# Side-chain swaps in a minibinder against a Staphylococcus equorum DUF2977 protein

Target, a DUF2977 domain-containing protein: MKIKLNETNEITDYARVGNIVGSIDITDEELPYNFFSEFHPRKFIYDQKLGIIENNNFELHSDFERNNISGAENQIEVIKKQVDEVFKTYSERIKKIEDTLGIKSNS

Starting binder, 90 residues: SPRIIEFQLSEGNDSVHFYMEVGDDTATVRVTRNGRSKTVTVPVEEMAGPIRALESAEDDDEVTLSVKDGQLKIVDANGNVYTFDLPDPN

Predicted complex (target, then binder):
């Protein structure tokens, strides 16, 4: 799998499959037990001696969470509507294509 | 056991977590953007391209994942591009 580190060796991105530009390879055995379940950007760091460990400087109310909340209250409603519309539209368009081509829906 | 396609991407102040659980007949997709999640269950056929791209790659380097301009992009080994529109965070 891949992880991406910032300038202070904090993990900001990961991919269990596929690649991320600027990422490095690690094995799943290098991960702490709680990595996937508790992941937040910068919560884990890559230490050359200790491996992947929790960042002692990480707060649950990180700047990342605050930036999402403070910058987006009126944007939250717009984002929610857009996400709902994209998923609904995509499903409806696929179904219309299937109906037009005579492809049976799952029964 | 179900197959899992999962990644966490960041661009600027934007953070996207993608989690897809691929069953026999349906795929359950959860997209989390900046702390807000949406979950949808669709027939596997609706996600066949992205699933095949990510599961058939023998090397992770053959499939590239990115987020840019409100889109999630998957580029497979043959150069095919699969895009998913995401809401603008601003």
């Amino acid at each position: 799998m891949k992880i991406k580190l910032n300038e202070t060796n904090e993990i900001t991105d990961y991919a269990r499959v596929g690649n991320i530009v600027g990422s490095i390879d690690i094995t799943d055995e290098e991960l702490p037990y709680n990595f996937f379940s508790e992941f937040h950007p910068r919560k884990f760091i890559y230490d050359q001696k200790l491996g992947i460990i929790e960042n002692n400087n990480f707060e649950l109310h990180s700047d990342f969470e605050r930036n999402n909340i403070s910058g987006a209250e009126n944007q939250i409603e717009v984002i929610k509507k857009q996400v709902d519309e994209v998923f609904k539209t995509y499903s409806e368009r696929i179904k219309k294509i299937e109906d037009t081509l005579g492809i049976k829906s799952n029964s | 056991s179900p197959r899992i396609i999962e990644f966490q991407l960041s661009e600027g102040n934007d953070s996207v977590h993608f989690y897809m659980e691929v069953g026999d007949d349906t795929a359950t997709v959860r997209v989390t953007r900046n702390g807000r999640s949406k979950t949808v269950t669709v027939p596997v056929e609706e996600m066949a391209g992205p699933i095949r791209a990510l599961e058939s790659a023998e090397d992770d380097d053959e499939v590239t994942l990115s987020v840019k301009d409100g889109q999630l992009k998957i580029v497979d080994a043959n150069g095919n591009v699969y895009t998913f529109d995401l809401p603008d965070p601003n």

The site centres on the target strand from Thr12 to Ala15 and the loop that follows. The binder's first strand runs alongside it, joined by backbone hydrogen bonds. Binder Ile5, Phe7 and Leu9 meet target Val17, Ala15 and Ile20 respectively, while binder Glu6 and Gln8 lie against target Tyr14. Further along, the backbone of binder Asp60, Val63 and Leu65 bonds to that of target Asn19.

All structures and binding effects here are computed, not measured. Each variant is made from, and compared with, the best design so far, called the reference.

## Q8Y, A27V and L65V

This variant's predicted affinity is higher than that of the starting design. Binder Tyr8 keeps the glutamine's contacts with target Tyr14 and Phe39 and also reaches Pro41, a ring-rich patch that plausibly suits an aromatic side chain. Binder Val65 gives up the leucine's contact with target Gly18 but retains the backbone bond to Asn19; binder position 27 stays off the interface. The pose shifts, and no single swap can be credited. All three carry forward.

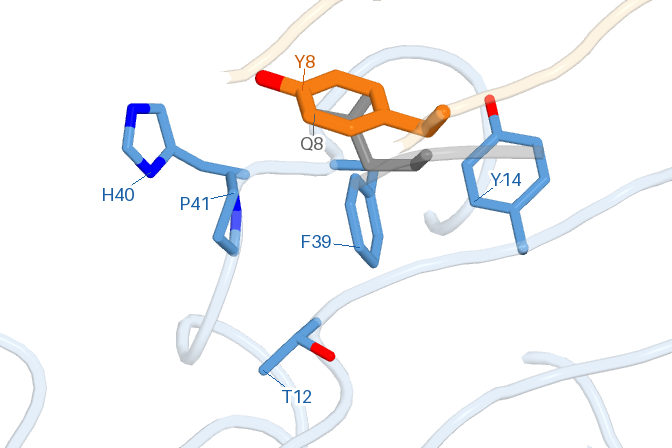
Q8Y, with the old side chain gray, the new one orange, and target residues including Tyr14, Phe39 and Pro41 blue. In every panel, a dashed line is a polar contact in that particular model; only those that persist from model to model count as bonds in the text.

## P50L, E58W and V65M

Predicted affinity after these swaps is reduced. Each adds contact in a shifted pose: Leu50 in the binder's helix meets target Phe87 and Ile94, binder Trp58 meets target Val17, and binder Met65 meets target Gly18. The extra packing does not explain the loss, and the reference stands.

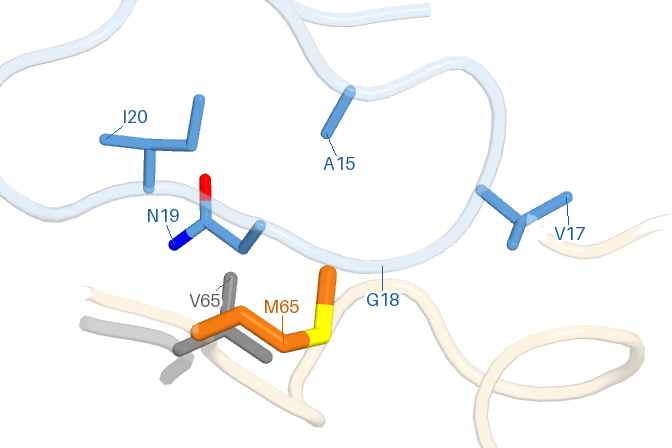
V65M beside target Val17, Gly18 and Asn19.

## P50A

After P50A, the binder is expected to show a large loss in affinity. Binder Pro50 has no lasting target contact, yet the alanine variant cannot be placed reliably. Proline restricts the backbone and may help shape this helix, but the contacts offer no explanation. Pro50 stays.

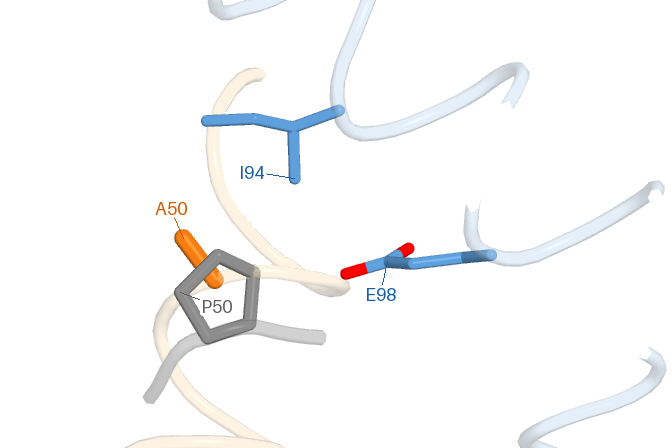
P50A laid onto the reference pose, with target Ile94 and Glu98.

## S15T, R36Q and D85E

This variant's modelled affinity appears about the same as the reference's. Binder Thr15 grazes target Pro41, as the serine does, and binder Gln36 gains a faint touch on target Ala72 and Gln75. Binder position 85 remains uninvolved. Although the pose moves, such marginal contacts seem to add little, and the swaps are not kept.

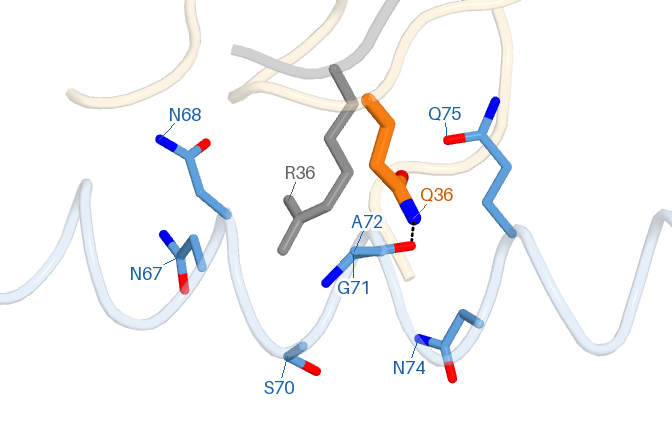
R36Q near target Ala72 and Gln75.

## L54D, E58Q and V65I

Computed affinity after these swaps is sharply reduced, and no dependable pose emerges. In the reference, binder Leu54 brushes target Val17, binder Glu58 has no stable partner, and binder Val65 bonds through its backbone. Aspartate is a poor helix former and a poor neighbour for valine, making L54D a plausible but unisolated cause. The reference is unchanged.

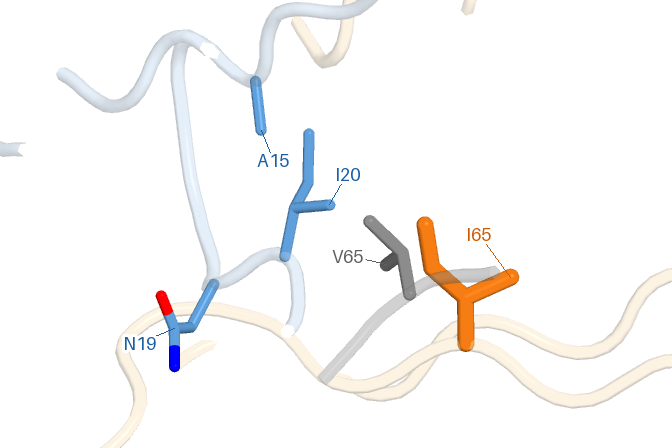
V65I laid onto the reference pose, with target Ala15, Asn19 and Ile20.

## E6M and D85N

After this pair, the binder is predicted to lose much of its affinity. Binder Glu6 forms a hydrogen bond with target Tyr14 and a salt bridge with target Arg16. Methionine, in a shifted pose, preserves the packing and backbone bond and even reaches target Phe36, but loses both polar side-chain interactions. Since binder position 85 is off the interface, the missing carboxylate at position 6 is the likelier cause. Neither swap is retained.

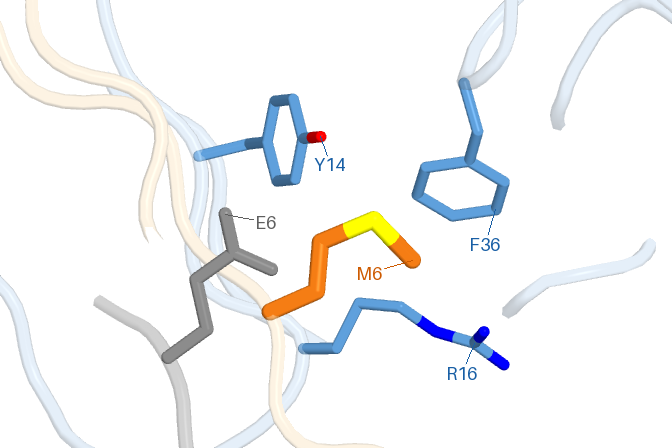
E6M among target Tyr14, Arg16 and Phe36.

## E6P, R36F and D61L

This variant's predicted affinity is far lower than the reference's, and its placement is uncertain. The swaps remove the acids that pair binder Glu6 with target Arg16 and binder Asp61 with target Lys2. Proline also lacks the amide hydrogen used in strand pairing. Either change could matter more than replacing binder Arg36, which has no steady partner. The reference holds.

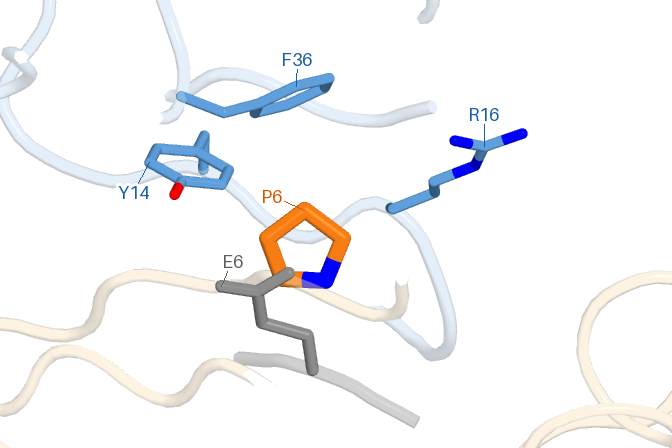
E6P with target Tyr14, Arg16 and Phe36.

## F7E and V65I

Modelled affinity after these swaps is greatly reduced, with no reliable complex. In the reference, binder Phe7 rests on target Ala15 and Val17, nonpolar residues that cannot compensate a glutamate's charge. That mismatch is a likely cause, although a cost from V65I, beside target Asn19, cannot be excluded. Both are dropped.

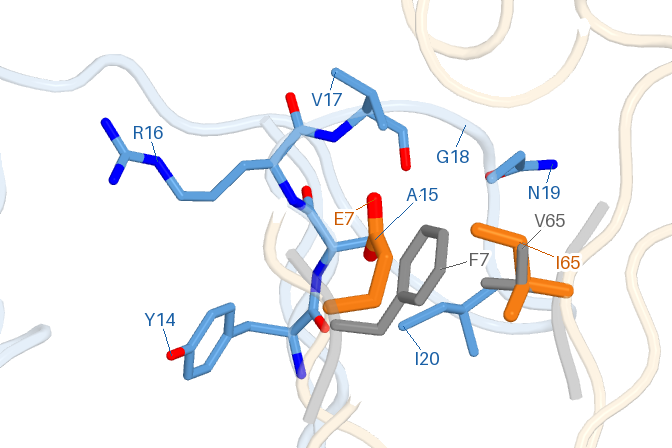
F7E and V65I laid onto the reference pose, along target Tyr14 to Ile20.

## E58D

After E58D, the binder is expected to roughly match the reference in affinity. Neither acid at this binder loop position makes a persistent target contact, and shortening the side chain preserves its charge. Glu58 remains.

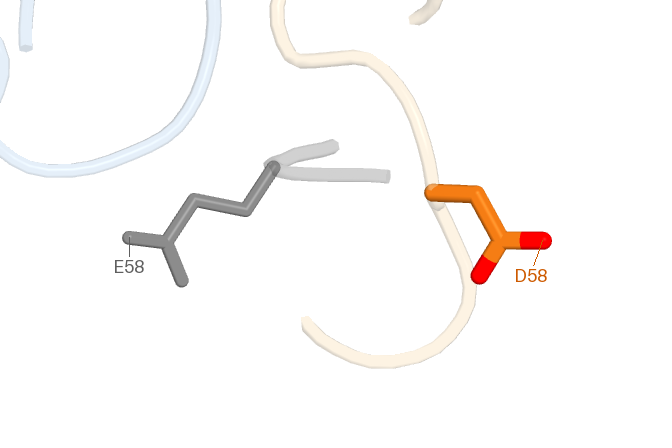
E58D, with the reference binder laid onto the new pose and no target residue close enough to draw.

## L9R

The L9R variant's computed affinity is far lower than the reference's, and it finds no convincing pose. Binder Leu9 sits against target Ile20, a pairing of aliphatic side chains. This lone swap suggests that a long, charged arginine is a poor substitute in that hydrophobic contact. Leucine is kept.

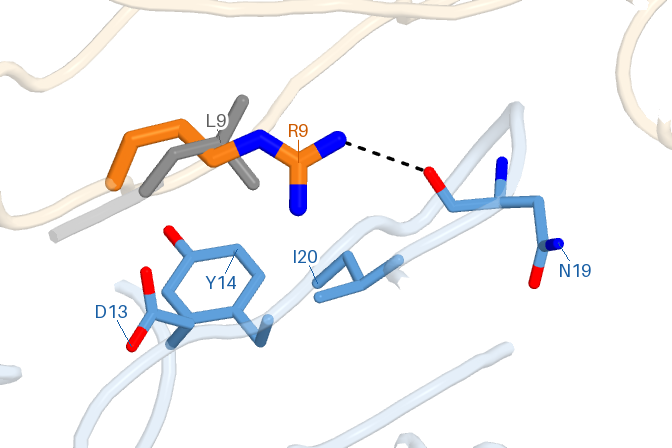
L9R near target Asp13 and Ile20.

## E6Y and R36E

Predicted affinity after this pair falls steeply, leaving the binding mode unresolved. Tyrosine at binder position 6 can form hydrogen bonds, but cannot replace the salt bridge to target Arg16. This fits a preference for glutamate, though the charge reversal at binder position 36, outside the steady contacts, may contribute. The reference stands.

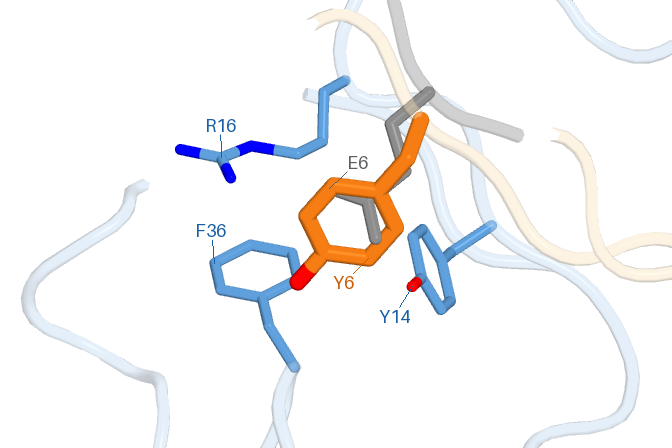
E6Y laid onto the reference pose, with target Tyr14, Arg16 and Phe36.

## Y8A and V81A

After these swaps, the binder is expected to suffer a large loss in affinity, and it cannot be positioned with confidence. Alanine removes the ring that binder Tyr8 lays against target Tyr14, Phe39 and Pro41, probably leaving that patch uncovered. Binder Val81 does not engage the target, though trimming it could affect the fold. Neither swap carries forward.

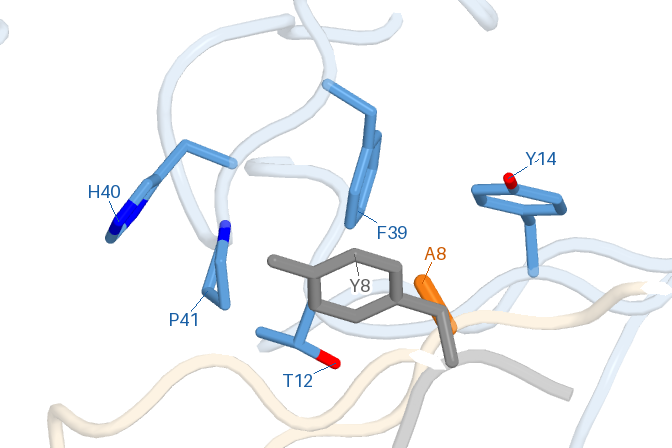
Y8A facing target Tyr14, Phe39 and Pro41.

## E45A and K68E

This variant's predicted affinity is higher than the reference's. Binder positions 45, in the helix, and 68, in the fifth strand, have no steady target contact before or after. The pose shifts, but direct contacts do not account for the gain or distinguish the swaps. Both enter the reference.

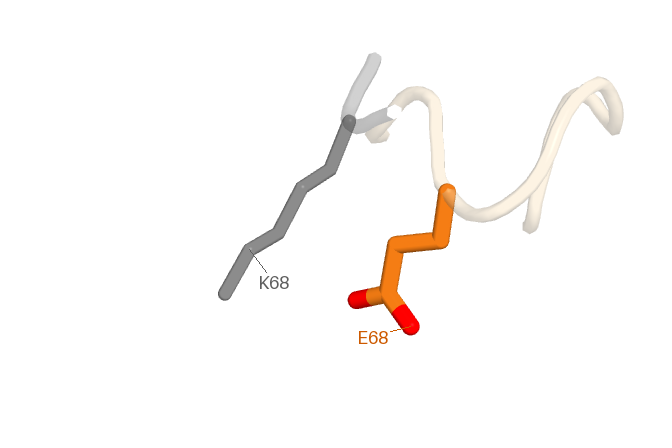
K68E, with no target residue near enough to draw.

## R36Y and L54K

Computed affinity after these swaps is much reduced, with no trustworthy pose. Binder Leu54 lies against target Val17 in the current reference, whereas binder Arg36 remains unengaged. Both aspartate and lysine at position 54 accompany large losses, suggesting a need for a nonpolar residue, though neither is tested alone. The variant is set aside.

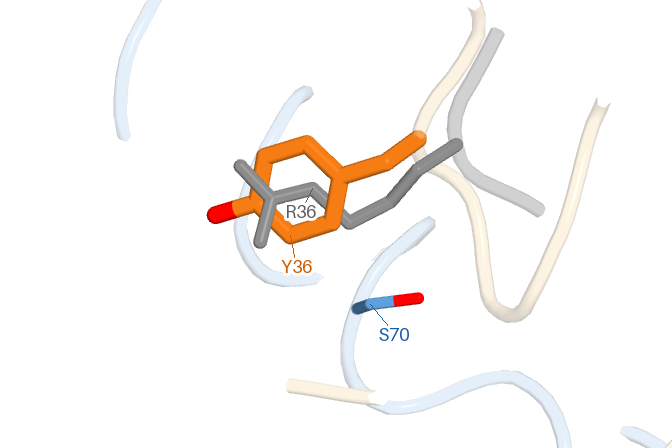
R36Y laid onto the reference pose, near target Ser70.

## R3N, L9R and F18I

After these swaps, the binder is predicted to show a large loss in affinity. Binder Arg9 still touches target Ile20 and forms a salt bridge with target Asp13, but approaches the like charge of target Lys4. In the shifted pose, binder Asp59 pairs with target Lys2 while nearing the acidic target Asp25. Binder Leu54 and Asp60 lose target Val17, and Asp60 also loses its hydrogen bond to target Gly18.

Binder positions 3 and 18 make no steady contact. The new salt bridges apparently fail to offset the repulsion and lost packing, and the reference stays.

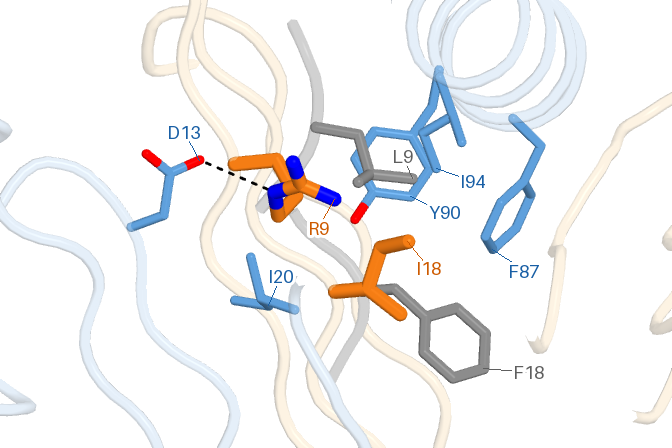
L9R and F18I, with the reference binder laid onto the new pose, near target Asp13, Ile20, Phe87, Tyr90 and Ile94.

## E6G, Y8I and S10D

This variant's modelled affinity is far below the reference's, and its pose is uncertain. The binder's first strand loses both the Glu6 carboxylate and the Tyr8 ring. Binder Ser10, which hydrogen-bonds to target Thr12 and Asp13, becomes an acid that Asp13 may repel. These effects cannot be separated, and none of the swaps is kept.

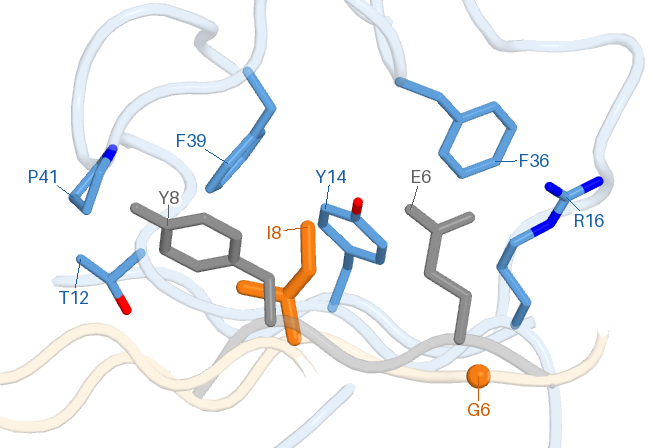
Y8I and E6G laid onto the reference pose, with target Tyr14, Arg16, Phe39 and Pro41.

## V22E

Predicted affinity after V22E is greatly improved. Neither valine nor glutamate at this binder loop position holds a target contact, but the pose shifts and binder Ile4 comes to rest on target Arg16. The benefit is presumably indirect, perhaps through loop shape or overall charge. Glu22 joins the reference.

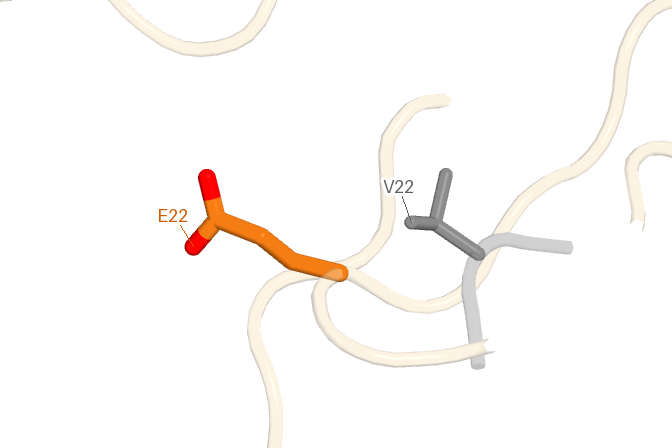
V22E, with the previous binder laid onto the new pose and no target residue within drawing range.

## E21D

After E21D, the binder is expected to be about level with the reference in affinity. This swap in the binder's second strand conserves charge, and neither side chain has a lasting target contact. Glu21 is retained.

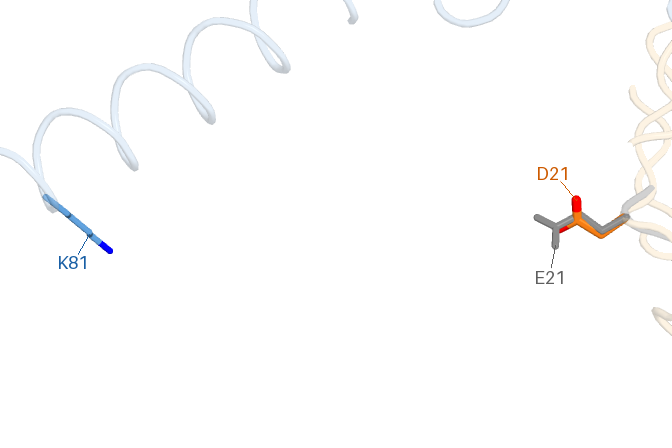
E21D near target Lys81.

## The resulting design

The best design carries Q8Y, V22E, A27V, E45A, L65V and K68E. Its predicted binding is far better than the starting design's, and its interface is modelled with confidence.

Final sequence: SPRIIEFYLSEGNDSVHFYMEEGDDTVTVRVTRNGRSKTVTVPVAEMAGPIRALESAEDDDEVTVSVEDGQLKIVDANGNVYTFDLPDPN

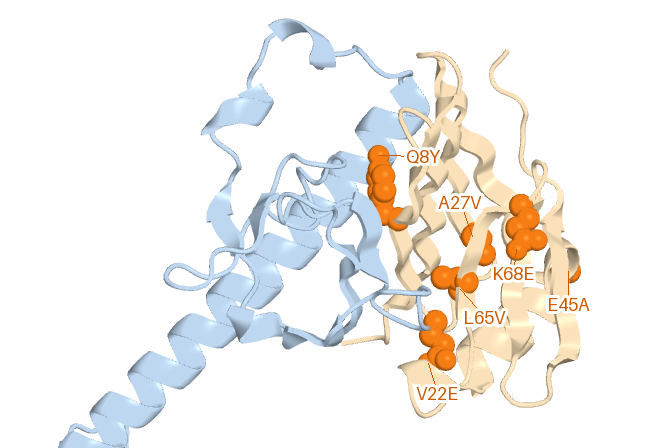
The whole final complex, with the target pale blue, the binder pale orange and side chains that differ from the start as orange spheres.

## What this target wants from a binder

The predictions favor a binder strand paired with target Thr12 to Arg16. They prefer glutamate at binder position 6, for target Tyr14 and Arg16, and tyrosine at position 8, for target Tyr14, Phe39 and Pro41. Nonpolar residues at binder positions 5, 7 and 9 cover target Val17, Ala15 and Ile20, while binder Ser10 supplies hydrogen bonds. Among these positions, only Leu9 is tested by a lone swap. Beyond the strand, the favored design holds target Asn19 through the backbone of binder residues 60, 63 and 65, and pairs binder Asp61 with target Lys2.

The predictions disfavor charge at binder positions 7, 9 and 54, loss of the Glu6 acid or Tyr8 ring, and alanine in place of Pro50. Added hydrophobic contact or a new salt bridge does not assure a gain. Away from the interface they favor binder Glu22 and, as a pair, Ala45 and Glu68, which may influence how the binder settles onto the site.